The target was the large ribosomal subunit protein bL21 from Similichlamydia. Its site spanned several strands and adjoining loops, where nonpolar side chains lay among charged and polar ones. All structures and binding effects described here were computed by a model, and none is an experimental measurement.

Target sequence: MDLAYAVARTGGKQYKFEPGHYVDVELLGAESGQTLELCDVLAIRENGGKLVLGSPFIPGAKVVVRVLGSVAGEKLIFFRYKRRKRCRRRLGHRQKYSRIEVLEIVRG

Starting binder: QLRAFFAGFSPSELRRILNRLENIFDRFVDRALGRNVYEPGEEPEEEEYDEEDEEEQALANRITTIMITIMLTLIEVYDAARQ

Backbone model:
Amino acid sequence: MDLAYAVARTGGKQYKFEPGHYVDVELLGAESGQTLELCDVLAIRENGGKLVLGSPFIPGAKVVVRVLGSVAGEKLIFFRYKRRKRCRRRLGHRQKYSRIEVLEIVRG
Amino acid sequence: QLRAFFAGFSPSELRRILNRLENIFDRFVDRALGRNVYEPGEEPEEEEYDEEDEEEQALANRITTIMITIMLTLIEVYDAARQ
Repeated sequence: MDLAYAVARTGGKQYKFEPGHYVDVELLGAESGQTLELCDVLAIRENGGKLVLGSPFIPGAKVVVRVLGSVAGEKLIFFRYKRRKRCRRRLGHRQKYSRIEVLEIVRG
Repeated sequence: QLRAFFAGFSPSELRRILNRLENIFDRFVDRALGRNVYEPGEEPEEEEYDEEDEEEQALANRITTIMITIMLTLIEVYDAARQ
């Protein structure tokens, strides 16, 4: 059965995963070419209309991905002062994330 | 509570409400959680990928949880009403 998308949590963030698409996610610490299974799946939309929901995770479900590499993004410099908060947006670090290819969604 | 609120609806009404919520969830997922998804060969330039506000991410996580909880409660009440 073809699955349209999954919602899964990794790195404290939730993402939409579609088979055959690329996704940029929080850095995974895996090497390029490595295949990983993301097991914290919150929801799966099946082709044909059914939405499968987890409480909070769907037992046995996983998103199988291939790591394509790490990507260092340039930071956009925004002024984000609220209530005199000091923001150190220029600490000399570049935002890093993992670029992955979604290979398949397994319902369990 | 939420269960008591839903218990006042017929099974057909509950099914209709659930269908609407599922469609809303699809749009939310696409707009809020699918911003980093793209096809091979359409890789975004670095300028398209912004550092996101932590508050916005926390809100999206909470909305996702709330919507799933509401839909699961609806399913439970619907199943109970059919027995």

In the starting design, binder helix 2 lay against target Y5, V7, K16, A43, R45 and L51. The following loop ran along the target strand from H21 to D24, and helix 3 met target K13, Q14, L42, L51 and L53. Every edit was to the binder, and each variant was built from and compared with the best design so far.

## Variant 1

P40->R/E55->L left predicted affinity about the same, and the starting design was retained. In the binder loop, R40 kept proline's contact with target Y22, hydrogen-bonded to it and formed a salt bridge with target E101. Position 55, in helix 3, made no lasting contact before or after. The binder shifted and lost other loop contacts, which may have offset the new bonds.

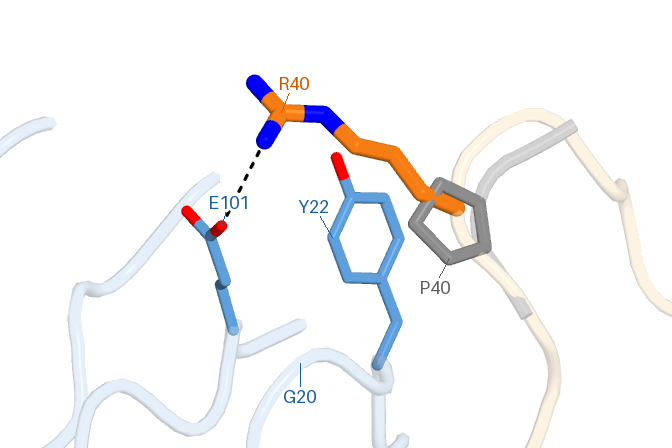
P40->R is shown with target G20, Y22 and E101, the old side chain in gray, the new in orange and target residues in blue. Here and below, any dashes link polar atoms that lie close in one sampled model; only those that persist from model to model count as bonds in the text.

## Variant 2

With V37->S/D53->E, predicted affinity was essentially unchanged, and neither edit was kept. Binder loop residue V37 had rested against target K16, H21 and V23, which the smaller serine only grazed in a shifted pose. Loop position 53 made no stable contact in either form, while binder Y49 gained one with target Q95.

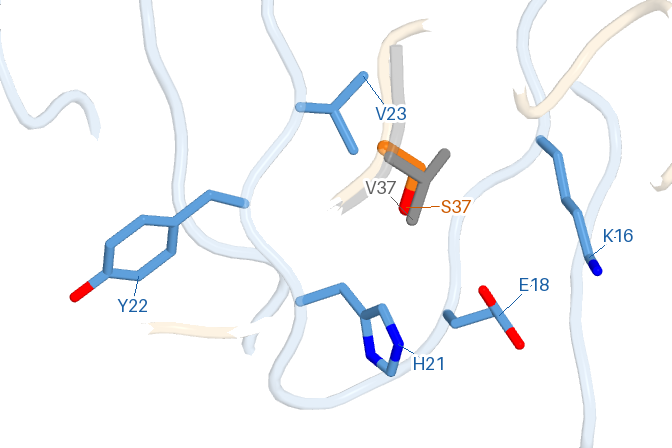
V37->S is shown beside target K16, E18, H21, Y22 and V23.

## Variant 3

Predicted affinity increased with E39->R/I75->R, and both edits were carried forward. In the loop, R39 lay against target H21 as the glutamate had. In helix 3, I75 had only brushed target L53, whereas R75 settled against it and hydrogen-bonded to the backbone of target L51. Arginine's long stem and polar tip suit that pair of contacts, but the pose also moved, and neither edit could be credited alone.

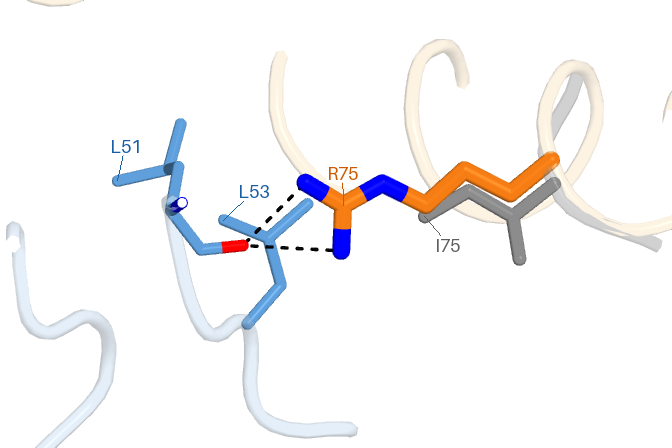
I75->R is shown with target L51 and L53.

## Variant 4

D26->F/Q57->E decreased predicted affinity and was discarded. In helix 2, D26 had formed a hydrogen bond with target Y5 and a salt bridge with target R45. Phenylalanine could make neither, and instead leaned on target R45 and L51. In helix 3, E57 turned a simple contact with target K13 into a salt bridge. The binder shifted, and its L33 lost a backbone hydrogen bond with target K16. The losses along helix 2 plausibly outweighed the new charge pair.

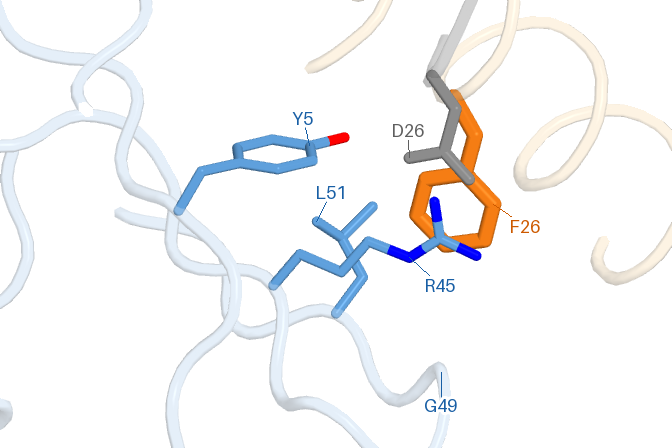
D26->F is shown among target Y5, R45, G49 and L51.

## Variant 5

Predicted affinity was higher with V37->S/Q57->H, which became the best design so far. S37 exchanged valine's nonpolar contacts for a hydrogen bond to target H21, and H57 lay against target K13 much as glutamine had. As the pose shifted, binder Y49 gained contacts with target V71 and R99, and binder E52 a backbone hydrogen bond to target Q95. The same serine had brought no gain in variant 2, so the benefit may have depended on H57 or on the edits already adopted.

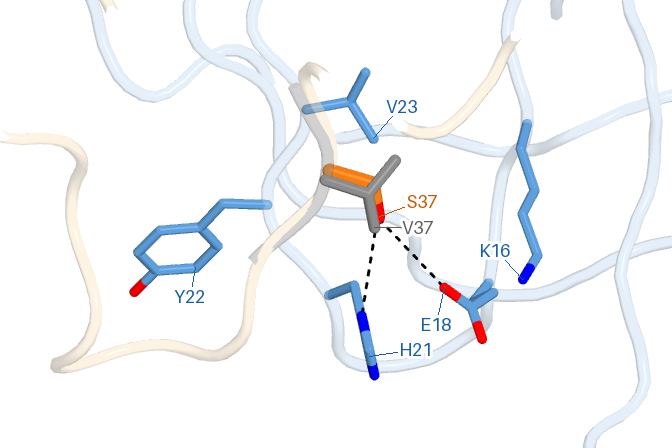
V37->S is shown with target H21 and nearby K16, E18, Y22 and V23.

## Variant 6

For V29->N/E51->Y, predicted affinity was lower, and the edits were dropped. In helix 2, V29 had nestled against target Y5, V7 and K16; asparagine added a hydrogen bond to Y5 but lost K16. In the loop, Y51 lay against target H93 and Q95 without glutamate's salt bridge to target K75 or its hydrogen bond to H93. Either a polar amide in a largely nonpolar spot or the lost loop bonds could have been responsible.

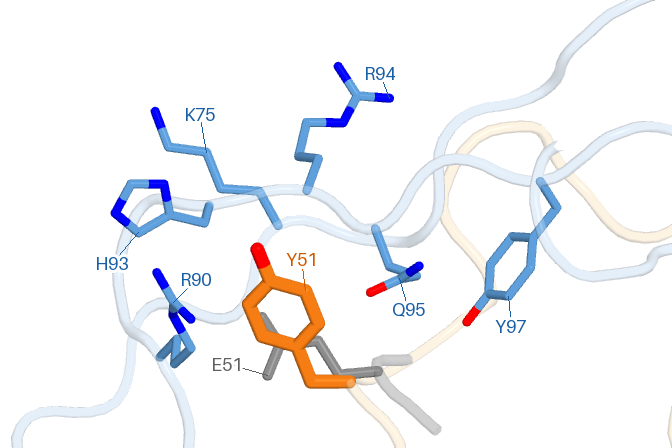
E51->Y is shown with target K75, H93, Q95 and Y97.

## Variant 7

N36->R/I68->R made no appreciable difference to predicted affinity and was not adopted. Loop residue R36 preserved the backbone pairing with target D24 and traded asparagine's additional hydrogen bond there for one to target Y97. In helix 3, R68 kept isoleucine's contacts with target L42 and L53 and hydrogen-bonded to the target backbone at G54 and P56. Its hydrocarbon stem apparently substituted for isoleucine, though the added bonds gave no net advantage.

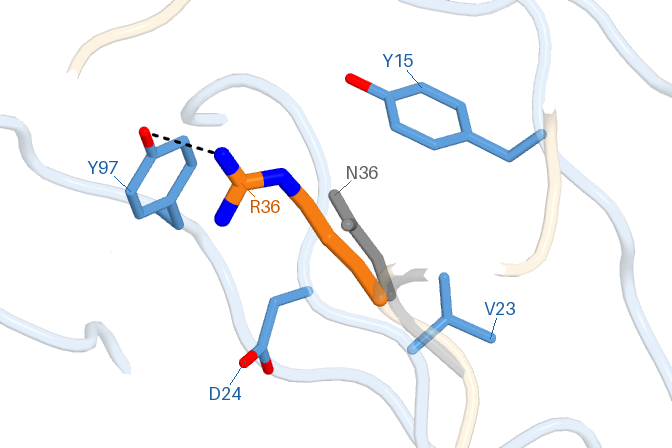
N36->R is shown with target Y15, V23, D24 and Y97.

## Variant 8

Predicted affinity decreased with N36->R/N61->T, which was set aside. R36 again paired with target D24, but now sat near the like charge of target K13. In helix 3, N61 had hydrogen-bonded to the backbone of target G12, while threonine bonded to that of target Q14. Since R36 had been tolerated in variant 7, the loss of N61 was a likely contributor, although charge repulsion may also have mattered.

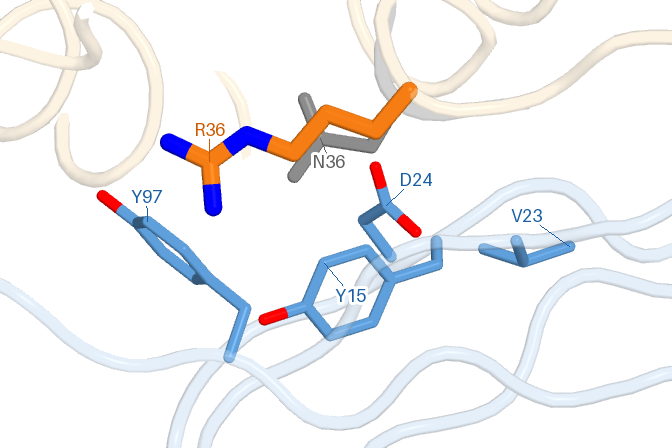
N36->R is shown alongside target Y15, V23, D24 and Y97.

## Variant 9

After Y38->F/E43->K, predicted affinity held level, and the best design so far stood. Lacking the hydroxyl, loop residue F38 lost the hydrogen bonds to target D24 and R99, but kept its backbone pairing with target Y22 and still lay against Y22 and R99. Loop position 43 went from marginal contact to no stable contact. The hydroxyl at binder position 38 therefore seemed dispensable.

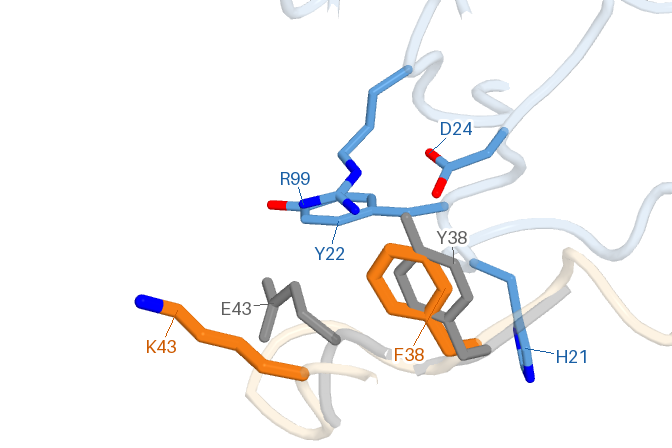
Y38->F/E43->K is shown with target H21, Y22, D24 and R99.

## Variant 10

E51->L/E52->D gave similar predicted affinity and was not kept. Binder E51 and E52 had formed salt bridges with target K75 and K13, respectively, although E52 also lay near the like charge of target E26. The leucine merely skimmed target I77, and the aspartate held no lasting contact. This stretch of loop apparently contributed little overall, despite its polar bonds.

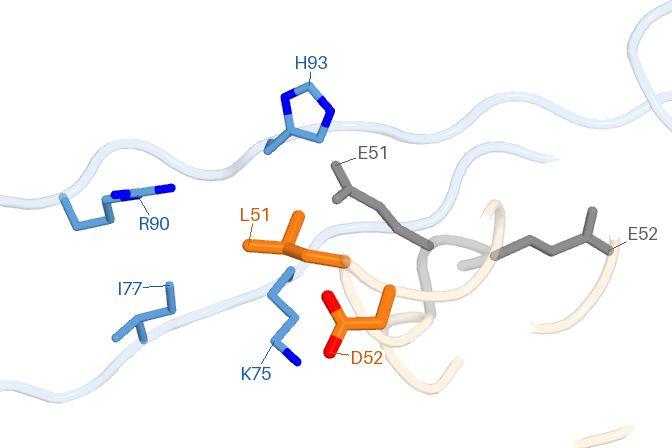
E51->L/E52->D is shown with target K75, I77, R90 and H93, the old binder overlaid on the new pose.

## Variant 11

Predicted affinity hardly moved with Y49->F/E52->Y, so both loop edits were left behind. Binder Y49 had touched target V71 and G73, paired with the backbone of target E74 and hydrogen-bonded to target R99. F49 rested on target Y97 instead, and binder Y52 lost the glutamate's contacts. The loop again appeared able to rearrange at little cost.

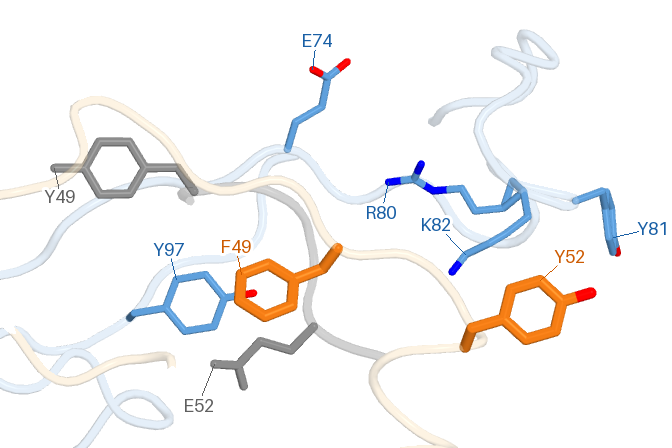
Y49->F/E52->Y is shown with target E74, R80, Y81, K82 and Y97, the old binder superimposed on the new pose.

## Variant 12

With D26->S/L33->Y, predicted affinity was far lower, and the variant was rejected. Both edits fell in helix 2. S26 kept the hydrogen bond to target Y5 but, being uncharged, lost the salt bridge to target R45. The bulkier Y33 hydrogen-bonded to target Q14 while giving up leucine's contact with target V7 and its backbone pairing with target K16. Variant 4 had also lost this salt bridge and backbone pairing, suggesting a sensitive region, though neither variant isolated one edit.

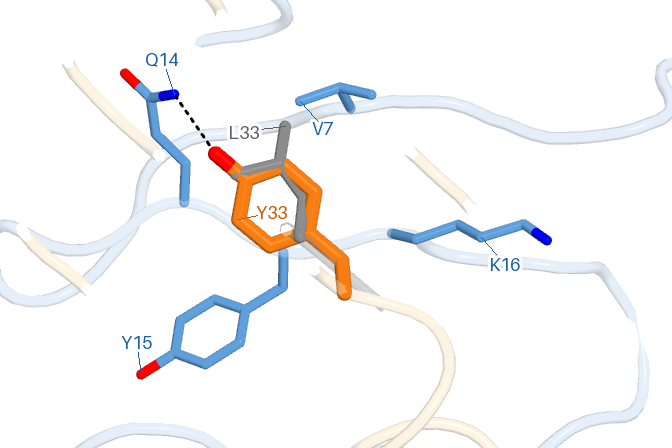
L33->Y is shown with target V7, Q14, Y15 and K16.

## Variant 13

I17->M/D50->G had little effect on predicted affinity and was not carried forward. Position 17, in helix 2, had no persistent target contact with either side chain. In the loop, glycine lost the backbone hydrogen bond that D50 had made to target Y97, while binder E48 gained a contact with target L76. This fitted the picture of an adaptable loop segment.

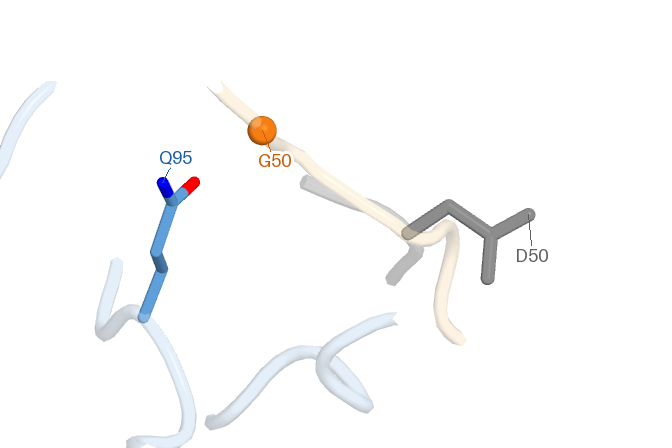
D50->G is shown with target Q95, the old binder laid over the new pose.

## Variant 14

Predicted affinity remained comparable for V29->I/E51->W, which was not adopted. I29 preserved valine's contacts with target Y5, V7 and K16. W51 lost glutamate's bonds and only grazed target L76 and I77. Tolerance of both leucine and tryptophan at binder position 51 pointed toward V29->N as the likelier liability in variant 6. Binder L33 also lost its contact with target V7 and its backbone bond to target K16, so those losses alone seemed insufficient to explain variant 12.

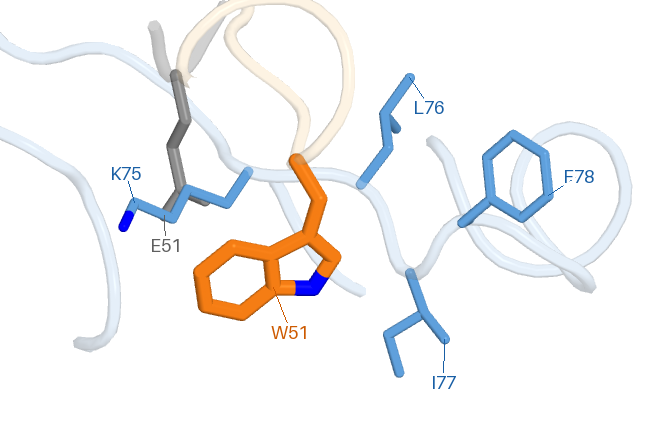
E51->W is shown with target K75, L76, I77 and F78.

## Variant 15

S37->Q/I66->T produced no clear change in predicted affinity, and neither edit was retained. The longer Q37 replaced serine's hydrogen bond to target H21 with bonds to target E18, while touching target H21 and V23. Position 66, in helix 3, made no stable contact in either form. The contacts did not explain why this fuller engagement brought no gain.

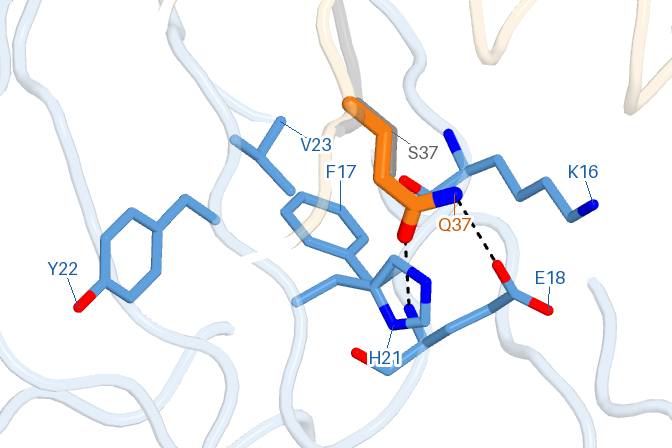
S37->Q is shown among target K16, E18, H21 and V23.

## Variant 16

For Y49->L/R75->A, predicted affinity was much the same, leaving the best design so far in place. Leucine lost tyrosine's hydrogen bonds and made only glancing contact with target D24, V71 and Y97. Alanine gave up arginine's contacts with target L51 and L53. That tolerance cautioned against attributing the gain in variant 3 to R75 alone.

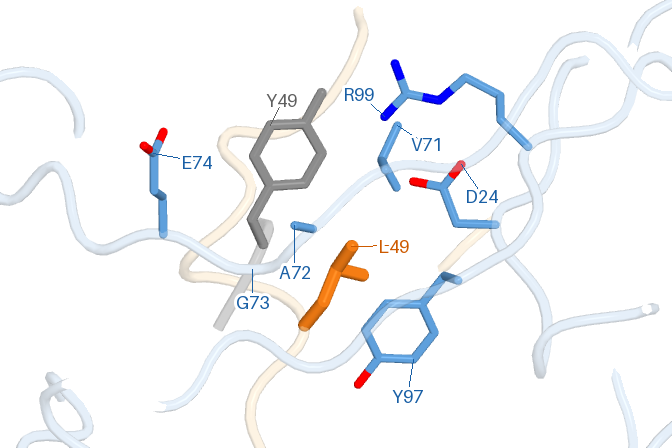
Y49->L is shown with target D24, V71, E74, Y97 and R99.

## Final design and target preferences

The best design overall was variant 5, carrying V37->S/E39->R/Q57->H/I75->R. Its predicted affinity was far higher than that of the starting design, and its interface was modelled with confidence.

Final binder: QLRAFFAGFSPSELRRILNRLENIFDRFVDRALGRNSYRPGEEPEEEEYDEEDEEEHALANRITTIMITIMLTLREVYDAARQ

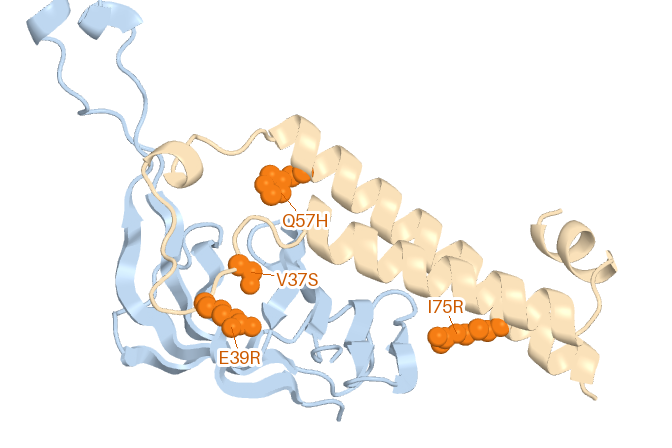
The whole final complex is shown with the target in pale blue, the binder in pale orange and side chains that differ from the start as orange spheres.

The predictions favored a helix 2 with an acidic side chain at position 26 facing target Y5 and R45, valine or isoleucine at 29 against target Y5 and V7, and leucine at 33. In helix 3, they favored asparagine at 61 beside target G12 and Q14. Binder F25, I68, M71 and L72 covered the nonpolar surface around target L42, A43, L51 and L53, although only position 68 was varied, and it tolerated arginine.

In the binder loop, positions 36 and 38 paired with the target backbone at D24 and Y22, and either tyrosine or phenylalanine served at 38. The gains came with binder R39 plus R75 and with S37 plus H57, whereas positions 49 to 52 accepted varied side chains. Because all edits came in pairs, these preferences remained inferences. On that basis, the predictions favored avoiding loss of the negative charge at binder position 26, a polar side chain at 29, a bulky aromatic at 33 and threonine at 61.